# Minibinder variants against a Nocardioides SsgA family regulator

The site on the SsgA family sporulation/cell division regulator from Nocardioides poses a mixed chemical problem. Its strands, loops and helix set hydrophobic side chains beside charged ones, so a binder has to cover greasy surface without leaving polar groups buried and unpaired.

Target sequence: MDARGRSVELPAGLRYDPLDPWAVEIAFGRTGEEVRWLIGRELLMVGRTDPVGEGDVLVSPSIDERGRASVILELCSPSGRLIAQLSTRELTAFLDRTVAAVPPGTEQVDLDRLVAALVSASE

Starting minibinder, 74 residues: SKRPPVIEDYFPDAEENPGLVYPLVLVRLEVENATREFAEQMARIFAEASPPDYYVEMVEINGHIDFYVRRRPR

The predicted pose of the binder on its target:
């Protein structure tokens, strides 16, 4: 049995755009070779305490090898299944920033802009 | 790299497409049942990061690849 579960220094990041308030983007890698996924913000929030899934994304609470709270992301596609484990503490710090920007239950989309964009794309 | 991570290490388009951003350090990374193209992409991402105490193990089964990050023995 090999010793897994020490931190991996892989470049990754989270991004939240208040103009798309339901989603969080996770990126793996850096300049010119990124892999990116969109994950529901609520899915990340709930997945810290209860296993939840939506479409090709599963978010589950877990514990690392030192007994610290963690989150497992399972991201499925026809190209494969990516499994990433990250610190609950770091995820919570990020989510708290998103809550300060757009409190849950206040998410909105500009429907007139959305309809205009769909009409322009169909032309 | 010995320098602290900066935002452009993860989102090189941050000046064109900003937002609330946060760098991560992963506890674990694996890929299962991957096409060769995806496994090779993930291997290049890992090699770019070059963590000195870790290596990648790939196992091919029926034309698909499992990808695991392993710690080097001391």
């Amino acid at each position: 049995m090999d010793a897994r579960g020490r931190s991996v220094e892989l470049p990754a990041g989270l991004r939240y755009d208040p103009l798309d308030p339901w989603a969080v983007e996770i990126a793996f890698g850096r300049t010119g070779e990124e892999v990116r996924w969109l994950i529901g913000r609520e899915l990340l929030m709930v997945g810290r305490t209860d296993p939840v899934g939506e479409g090709d994304v599963l978010v589950s609470p877990s514990i690392d090898e030192r007994g610290r709270a963690s989150v497992i992301l399972e991201l499925c596609s026809p190209s494969g299944r990516l499994i990433a484990q990250l610190s609950t503490r770091e995820l919570t710090a990020f989510l708290d920033r998103t809550v300060a920007a757009v409190p849950p239950g206040t998410e909105q989309v500009d429907l007139d802009r959305l309809v205009a964009a769909l009409v322009s794309a169909s032309e | 790299s010995k320098r602290p991570p900066v935002i452009e290490d993860y989102f090189p388009d941050a000046e064109e497409n900003p937002g609330l951003v946060y760098p991560l350090v992963l506890v674990r990374l694996e890929v299962e049942n991957a096409t060769r193209e995806f496994a090779e992409q993930m291997a290049r991402i890992f090699a770019e990061a070059s963590p000195p105490d870790y290596y990648v193990e790939m196992v091919e089964i029926n034309g698909h690849i499992d990808f695991y990050v392993r710690r080097r023995p001391r």

All structures and binding effects described here are computed, not measured. Each round applies swaps chosen by a script to the current lead, the best design so far. Swaps always refer to binder residues.

## Round 1: I45->F

Binder I45, in the helix, rests against target F28, G29, E33 and V35. With the starting design as the baseline, I45->F sharply lowers predicted affinity and is dropped. The variant has no reliably modelled complex. The rigid ring may be too large for the space that isoleucine fills.

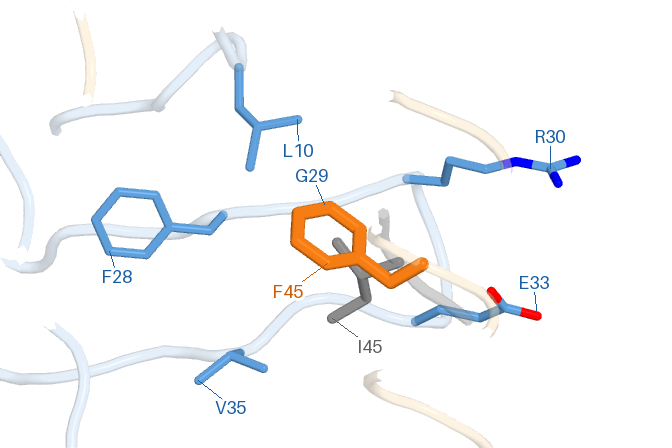
I45->F near target F28, G29, E33 and V35, with the old side chain gray, the new one orange and target residues blue. Only one of the repeated predictions is pictured each time, with dashes for its possible hydrogen bonds; a bond that most other predictions lack is treated as absent in the text.

## Round 2: D9->Y

Binder D9, in the N-terminal loop, forms a salt bridge with target R30. The D9->Y swap badly hurts predicted binding and is discarded. Its placement on the target is uncertain, but neutral tyrosine cannot supply the charge that pairs with arginine, which is a likely cost.

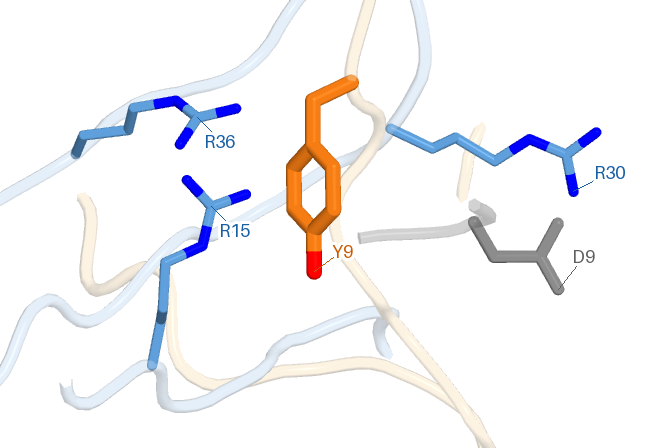
D9->Y laid onto the earlier design's pose, with target R15, R30 and R36.

## Round 3: E30->P

Binder E30, in the first strand, makes a backbone hydrogen bond with target I83. With E30->P in place, the binder is expected to bind far worse, so the current lead stands. No convincing complex emerges. Proline lacks an amide hydrogen and restricts the backbone, which probably disrupts strand pairing.

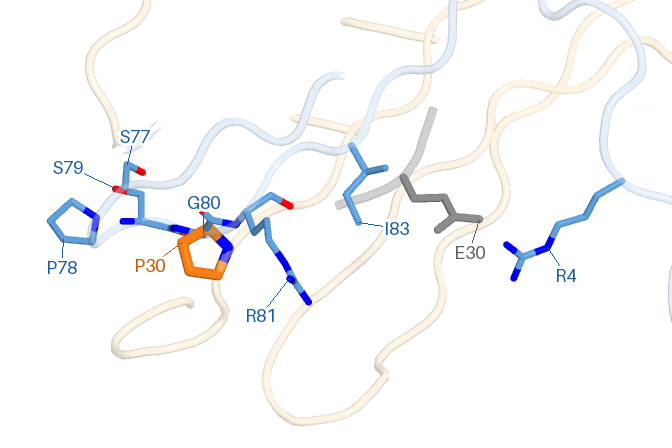
E30->P overlaid on the earlier pose, near target R4, R81 and I83.

## Round 4: F46->W

Binder F46, in the helix, touches target L10. Against the current lead, F46->W keeps predicted affinity near baseline and is not adopted. Tryptophan retains target L10 and also reaches V8. There seems to be room for a larger ring, though little reward for it.

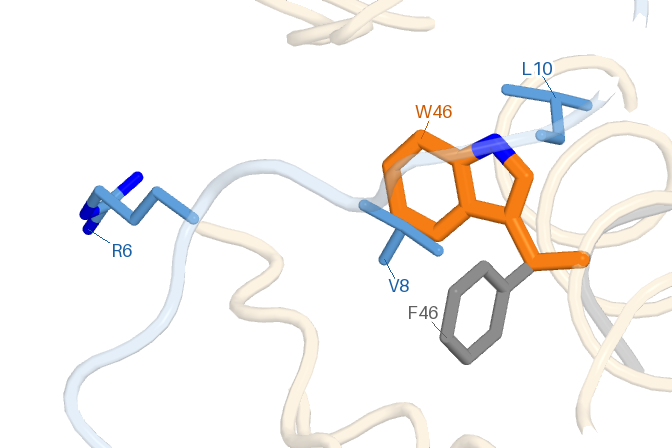
F46->W with target R6, V8 and L10.

## Round 5: E32->P

Binder E32, in the first strand, holds target R81 through both backbone pairing and a salt bridge, and lies against target I83. The E32->P swap greatly weakens modelled binding and is dropped. No dependable pose results. Proline removes the charge and the backbone donor together, and either loss could matter.

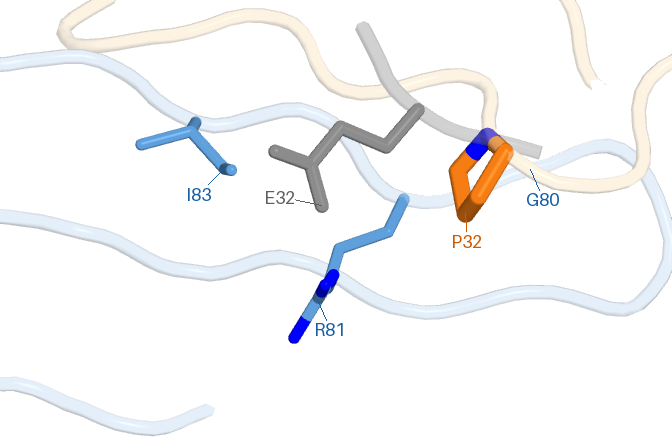
E32->P superimposed on the earlier pose, with target G80, R81 and I83.

## Round 6: E30->S

This swap returns to binder E30, the backbone partner of target I83. With E30->S, the binder is predicted to bind about the same, and the current lead keeps glutamate. Serine preserves the hydrogen bond. Read alongside the proline result, this suggests that the position depends more on its backbone than on its charge.

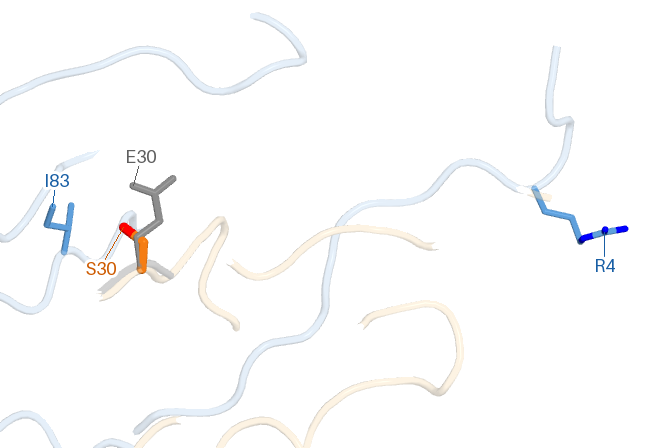
E30->S beside target R4 and I83.

## Round 7: T35->Y

Binder T35, in the loop before the helix, sits against target S79 and shares a backbone hydrogen bond with it. Relative to the current lead, T35->Y lowers computed affinity steeply and is set aside. There is no trustworthy pose to show why. The bulky ring may be hard to accommodate in the starting design.

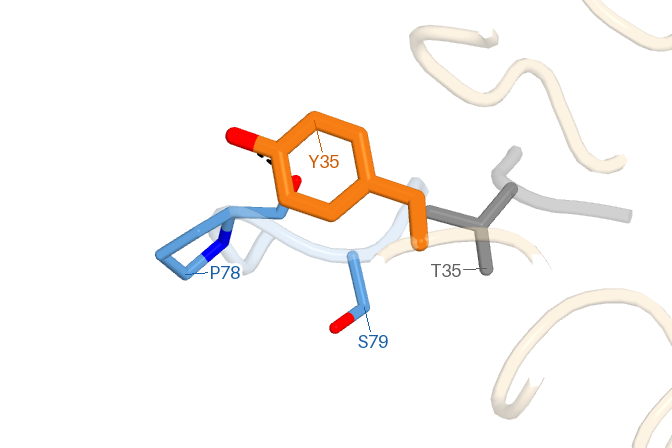
T35->Y beside target P78 and S79.

## Round 8: P23->A + F46->M + H64->R

Binder P23, in the first strand, only grazes target A12, G13 and E90. Binder F46 touches target L10, while H64, in the binder's third strand, has no steady partner. Together these swaps help predicted binding greatly, and the variant becomes the current lead.

Binder A23 now pairs with the backbone of target L14 and contacts target F94. Binder M46 meets target V8, and R64 makes no lasting contact. The salt bridge from binder E48 to target R30 is lost, as is the contact of binder Q41 with target V35.

The strand also shifts register. Target Y16, L14 and A12, previously paired with binder L20, Y22 and L24, now pair with binder V21, A23 and V25. Gaining an amide hydrogen at position 23 plausibly permits this arrangement, but no variant isolates any of the three swaps.

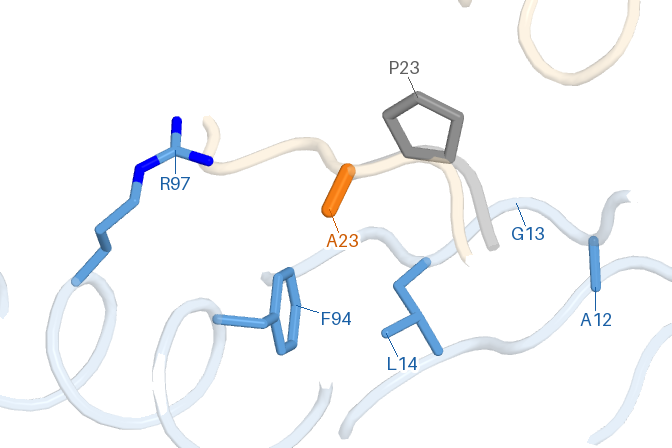
P23->A with target A12, G13, L14, F94 and R97.

## Round 9: V27->L

In the current lead, binder V27 of the first strand pairs with the backbone of target L10 and nestles among target L10, A12 and F28. With V27->L, the binder is expected to bind much worse, so valine stays.

Leucine keeps the hydrogen bond but trades side-chain contact with target L10 for L86. Binder F11, L20 and F38 also lose contacts, which suggests that the longer side chain nudges the wider interface out of place.

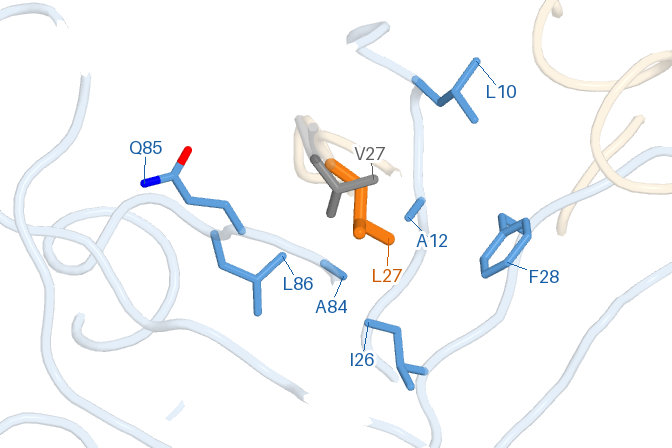
V27->L among target L10, A12, F28 and L86.

## Round 10: V31->R

Binder V31, also in the first strand, leans on target L82. With the current lead as the baseline, V31->R strongly lowers predicted affinity and is rejected.

Arginine finds no stable partner. Binder Q41 gains contacts with target E34 and V35, but binder Y10, L20 and V25 lose packing. A long, charged side chain is probably a poor substitute for a compact hydrophobic one beside leucine.

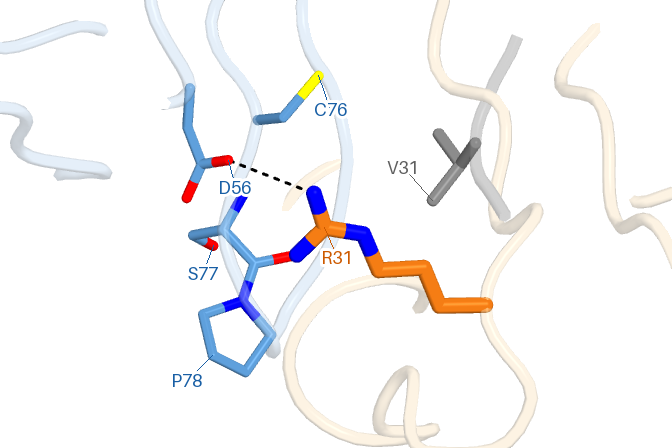
V31->R with the old binder laid onto the new pose, near target D56, C76, S77 and P78.

## Round 11: A23->V + T35->Y + V69->Y

Binder A23 contacts target L14 and F94, binder T35 contacts target S79, and binder V69, in the third strand, touches target V8. The combination is roughly neutral for predicted binding and is not carried forward.

Binder V23 keeps alanine's contacts and adds packing against target L14. Binder Y35 retains the backbone bond to target S79 and lies against P78, while binder Y69 keeps target V8 and bonds to the backbone of G5. Tyrosine at position 35 is thus tolerated here, unlike in round 7. The altered lead may accommodate it, or the accompanying swaps may offset its cost.

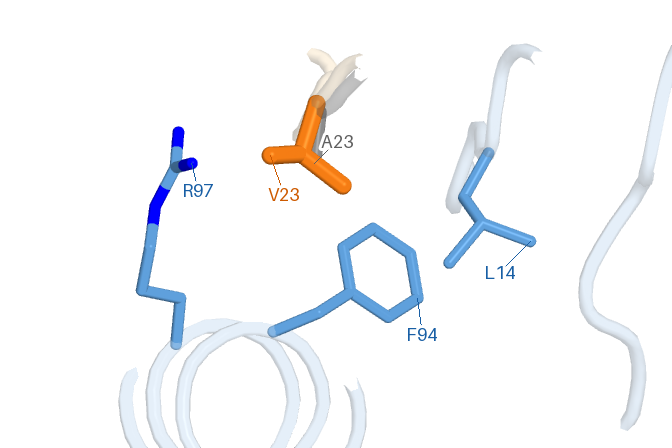
A23->V with target L14, F94 and R97.

## Round 12: L20->Q + E30->L + Q41->N

Binder loop residue L20 lies along target R15, Y16 and D17. Binder E30 touches target S7 and pairs with I83, and binder Q41, in the helix, meets target E33. With all three swaps, the binder is predicted to bind about as well, and the current lead is unchanged.

Binder Q20 hydrogen-bonds to target D17, binder L30 keeps its backbone bond and adds packing with target I83, and binder N41 makes only glancing contact. The salt bridge from binder R44 to target E33 disappears. Gains and losses may simply cancel.

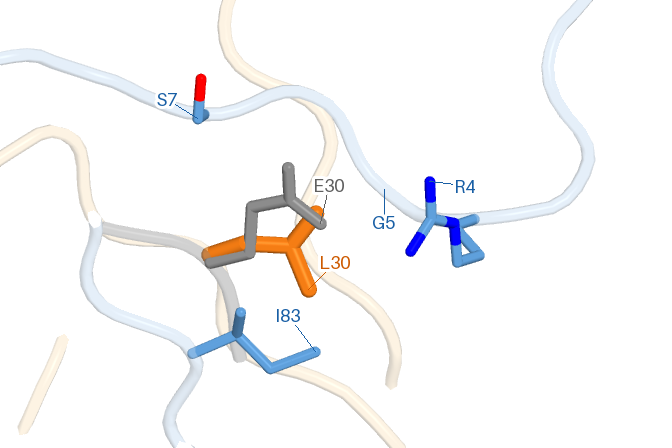
E30->L with target R4, G5, S7 and I83.

## Round 13: F38->D

Binder F38, in the helix, covers target V35, S79, G80 and L82. Compared with the current lead, F38->D lowers modelled affinity and is dropped. Aspartate makes a hydrogen bond to target S79 but gives up the ring's packing, apparently a poor exchange on this partly hydrophobic patch.

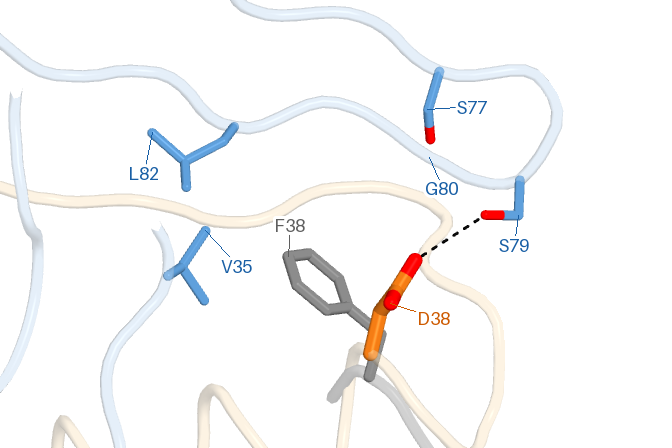
F38->D among target V35, S79, G80 and L82.

## Round 14: Y10->R + V25->S + E30->K

Binder loop residue Y10 spreads over target P11, A12, G13, A27, G29 and R30 and hydrogen-bonds to the P11 backbone. Binder V25, in the first strand, pairs with target A12 and touches L14 and E90. Binder E30 contacts target S7 and I83. This set of swaps severely hurts predicted binding and is discarded.

Binder R10 bonds to the backbone of target G29 but keeps only P11 from tyrosine's packing. Binder S25 loses the strand pairing and scarcely reaches the target, whereas K30 stays paired with target I83. Positions 10 and 25 are the likelier sources of the loss, though their effects cannot be separated.

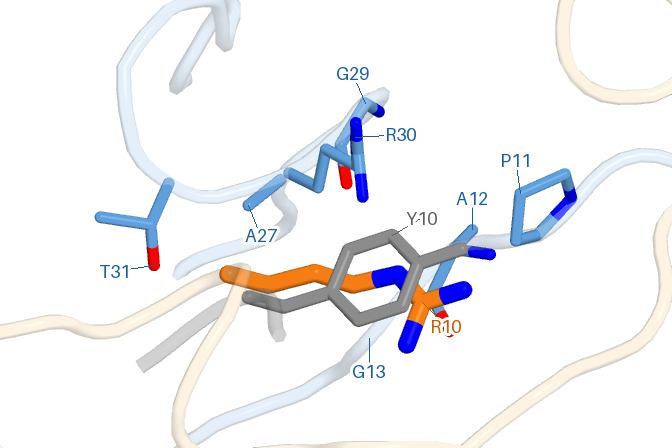
Y10->R with target P11, A12, G13, A27, G29 and R30.

## Round 15: Y10->E + V21->I + Y22->Q

Binder Y10 covers the patch around target P11. In the first strand, binder V21 pairs with target Y16 and touches F94, R97 and T98, while binder Y22 rests on target R15 and bonds through its backbone to R97. With these swaps, the binder is expected to bind worse, and the current lead holds.

Binder I21 and Q22 preserve their predecessors' contacts, but E10 has no steady hold on the target. Losing the ring at position 10 is the most plausible cause, although that swap is not tested alone.

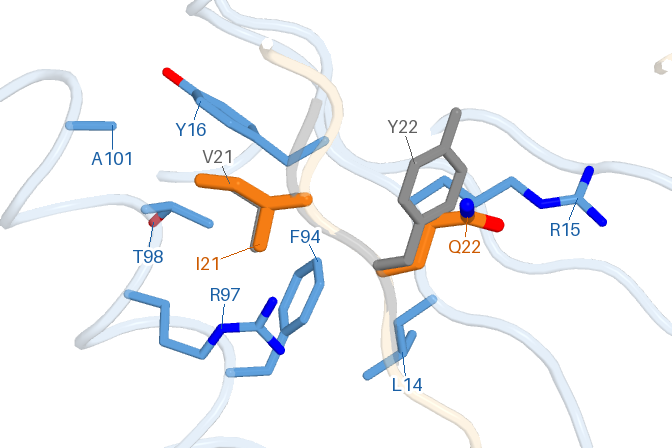
V21->I + Y22->Q with target R15, Y16, F94, R97 and T98.

## Round 16: F67->L

Binder F67, in the third strand, only brushes target R6. With the current lead as the baseline, F67->L raises predicted affinity and is kept.

Leucine itself makes no persistent target contact. Elsewhere, binder Q41 gains target V35, binder R64 bonds to the backbone of target P78, and binder V21 loses target T98. Both gains also occur in variants that do not improve, so the contacts leave the result unexplained. A change in the binder's internal packing is one possibility.

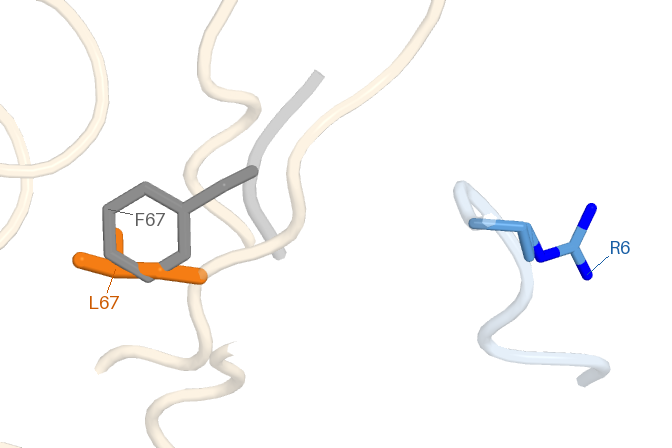
F67->L near target R6.

## Final design: P23->A + F46->M + H64->R + F67->L

The best design overall carries the swaps from rounds 8 and 16. Its interface is confidently modelled, and it is predicted to bind far better than the start.

Final sequence: SKRPPVIEDYFPDAEENPGLVYALVLVRLEVENATREFAEQMARIMAEASPPDYYVEMVEINGRIDLYVRRRPR

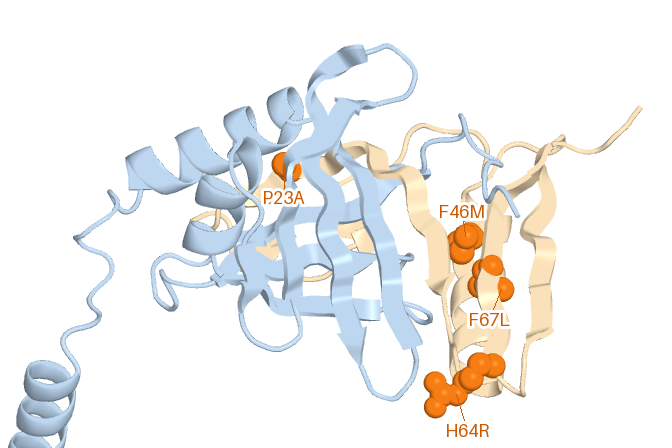
The whole final complex, with the target pale blue, the binder pale orange and side chains that differ from the start as orange spheres.

## What the predictions favor

The predictions favor a binder strand with its backbone free to pair. Binder V21, A23, V25 and V27 bond to target Y16, L14, A12 and L10, and binder R28, E30 and E32 bond to target Q85, I83 and R81. Compact hydrophobic side chains suit binder positions 27 and 31, and probably 23 and 25. Position 30 accepts varied side chains that preserve its backbone bond.

Around the strand, the better models place binder Y10 over target P11 to G13, binder F11 near target R15 and A27, and binder F38 against target V35. They keep isoleucine at binder position 45 and pair the binder's acidic D9, D13 and E32 with target R30, R15 and R81, although F11 and D13 are never varied. Leucine is preferred to phenylalanine at binder position 67.

The predictions argue against proline in the pairing strand, extra bulk at binder positions 27 and 45, and loss of the acid at 9. They also disfavor charged replacements for the residues that cover hydrophobic surface at 31, 38 and probably 10.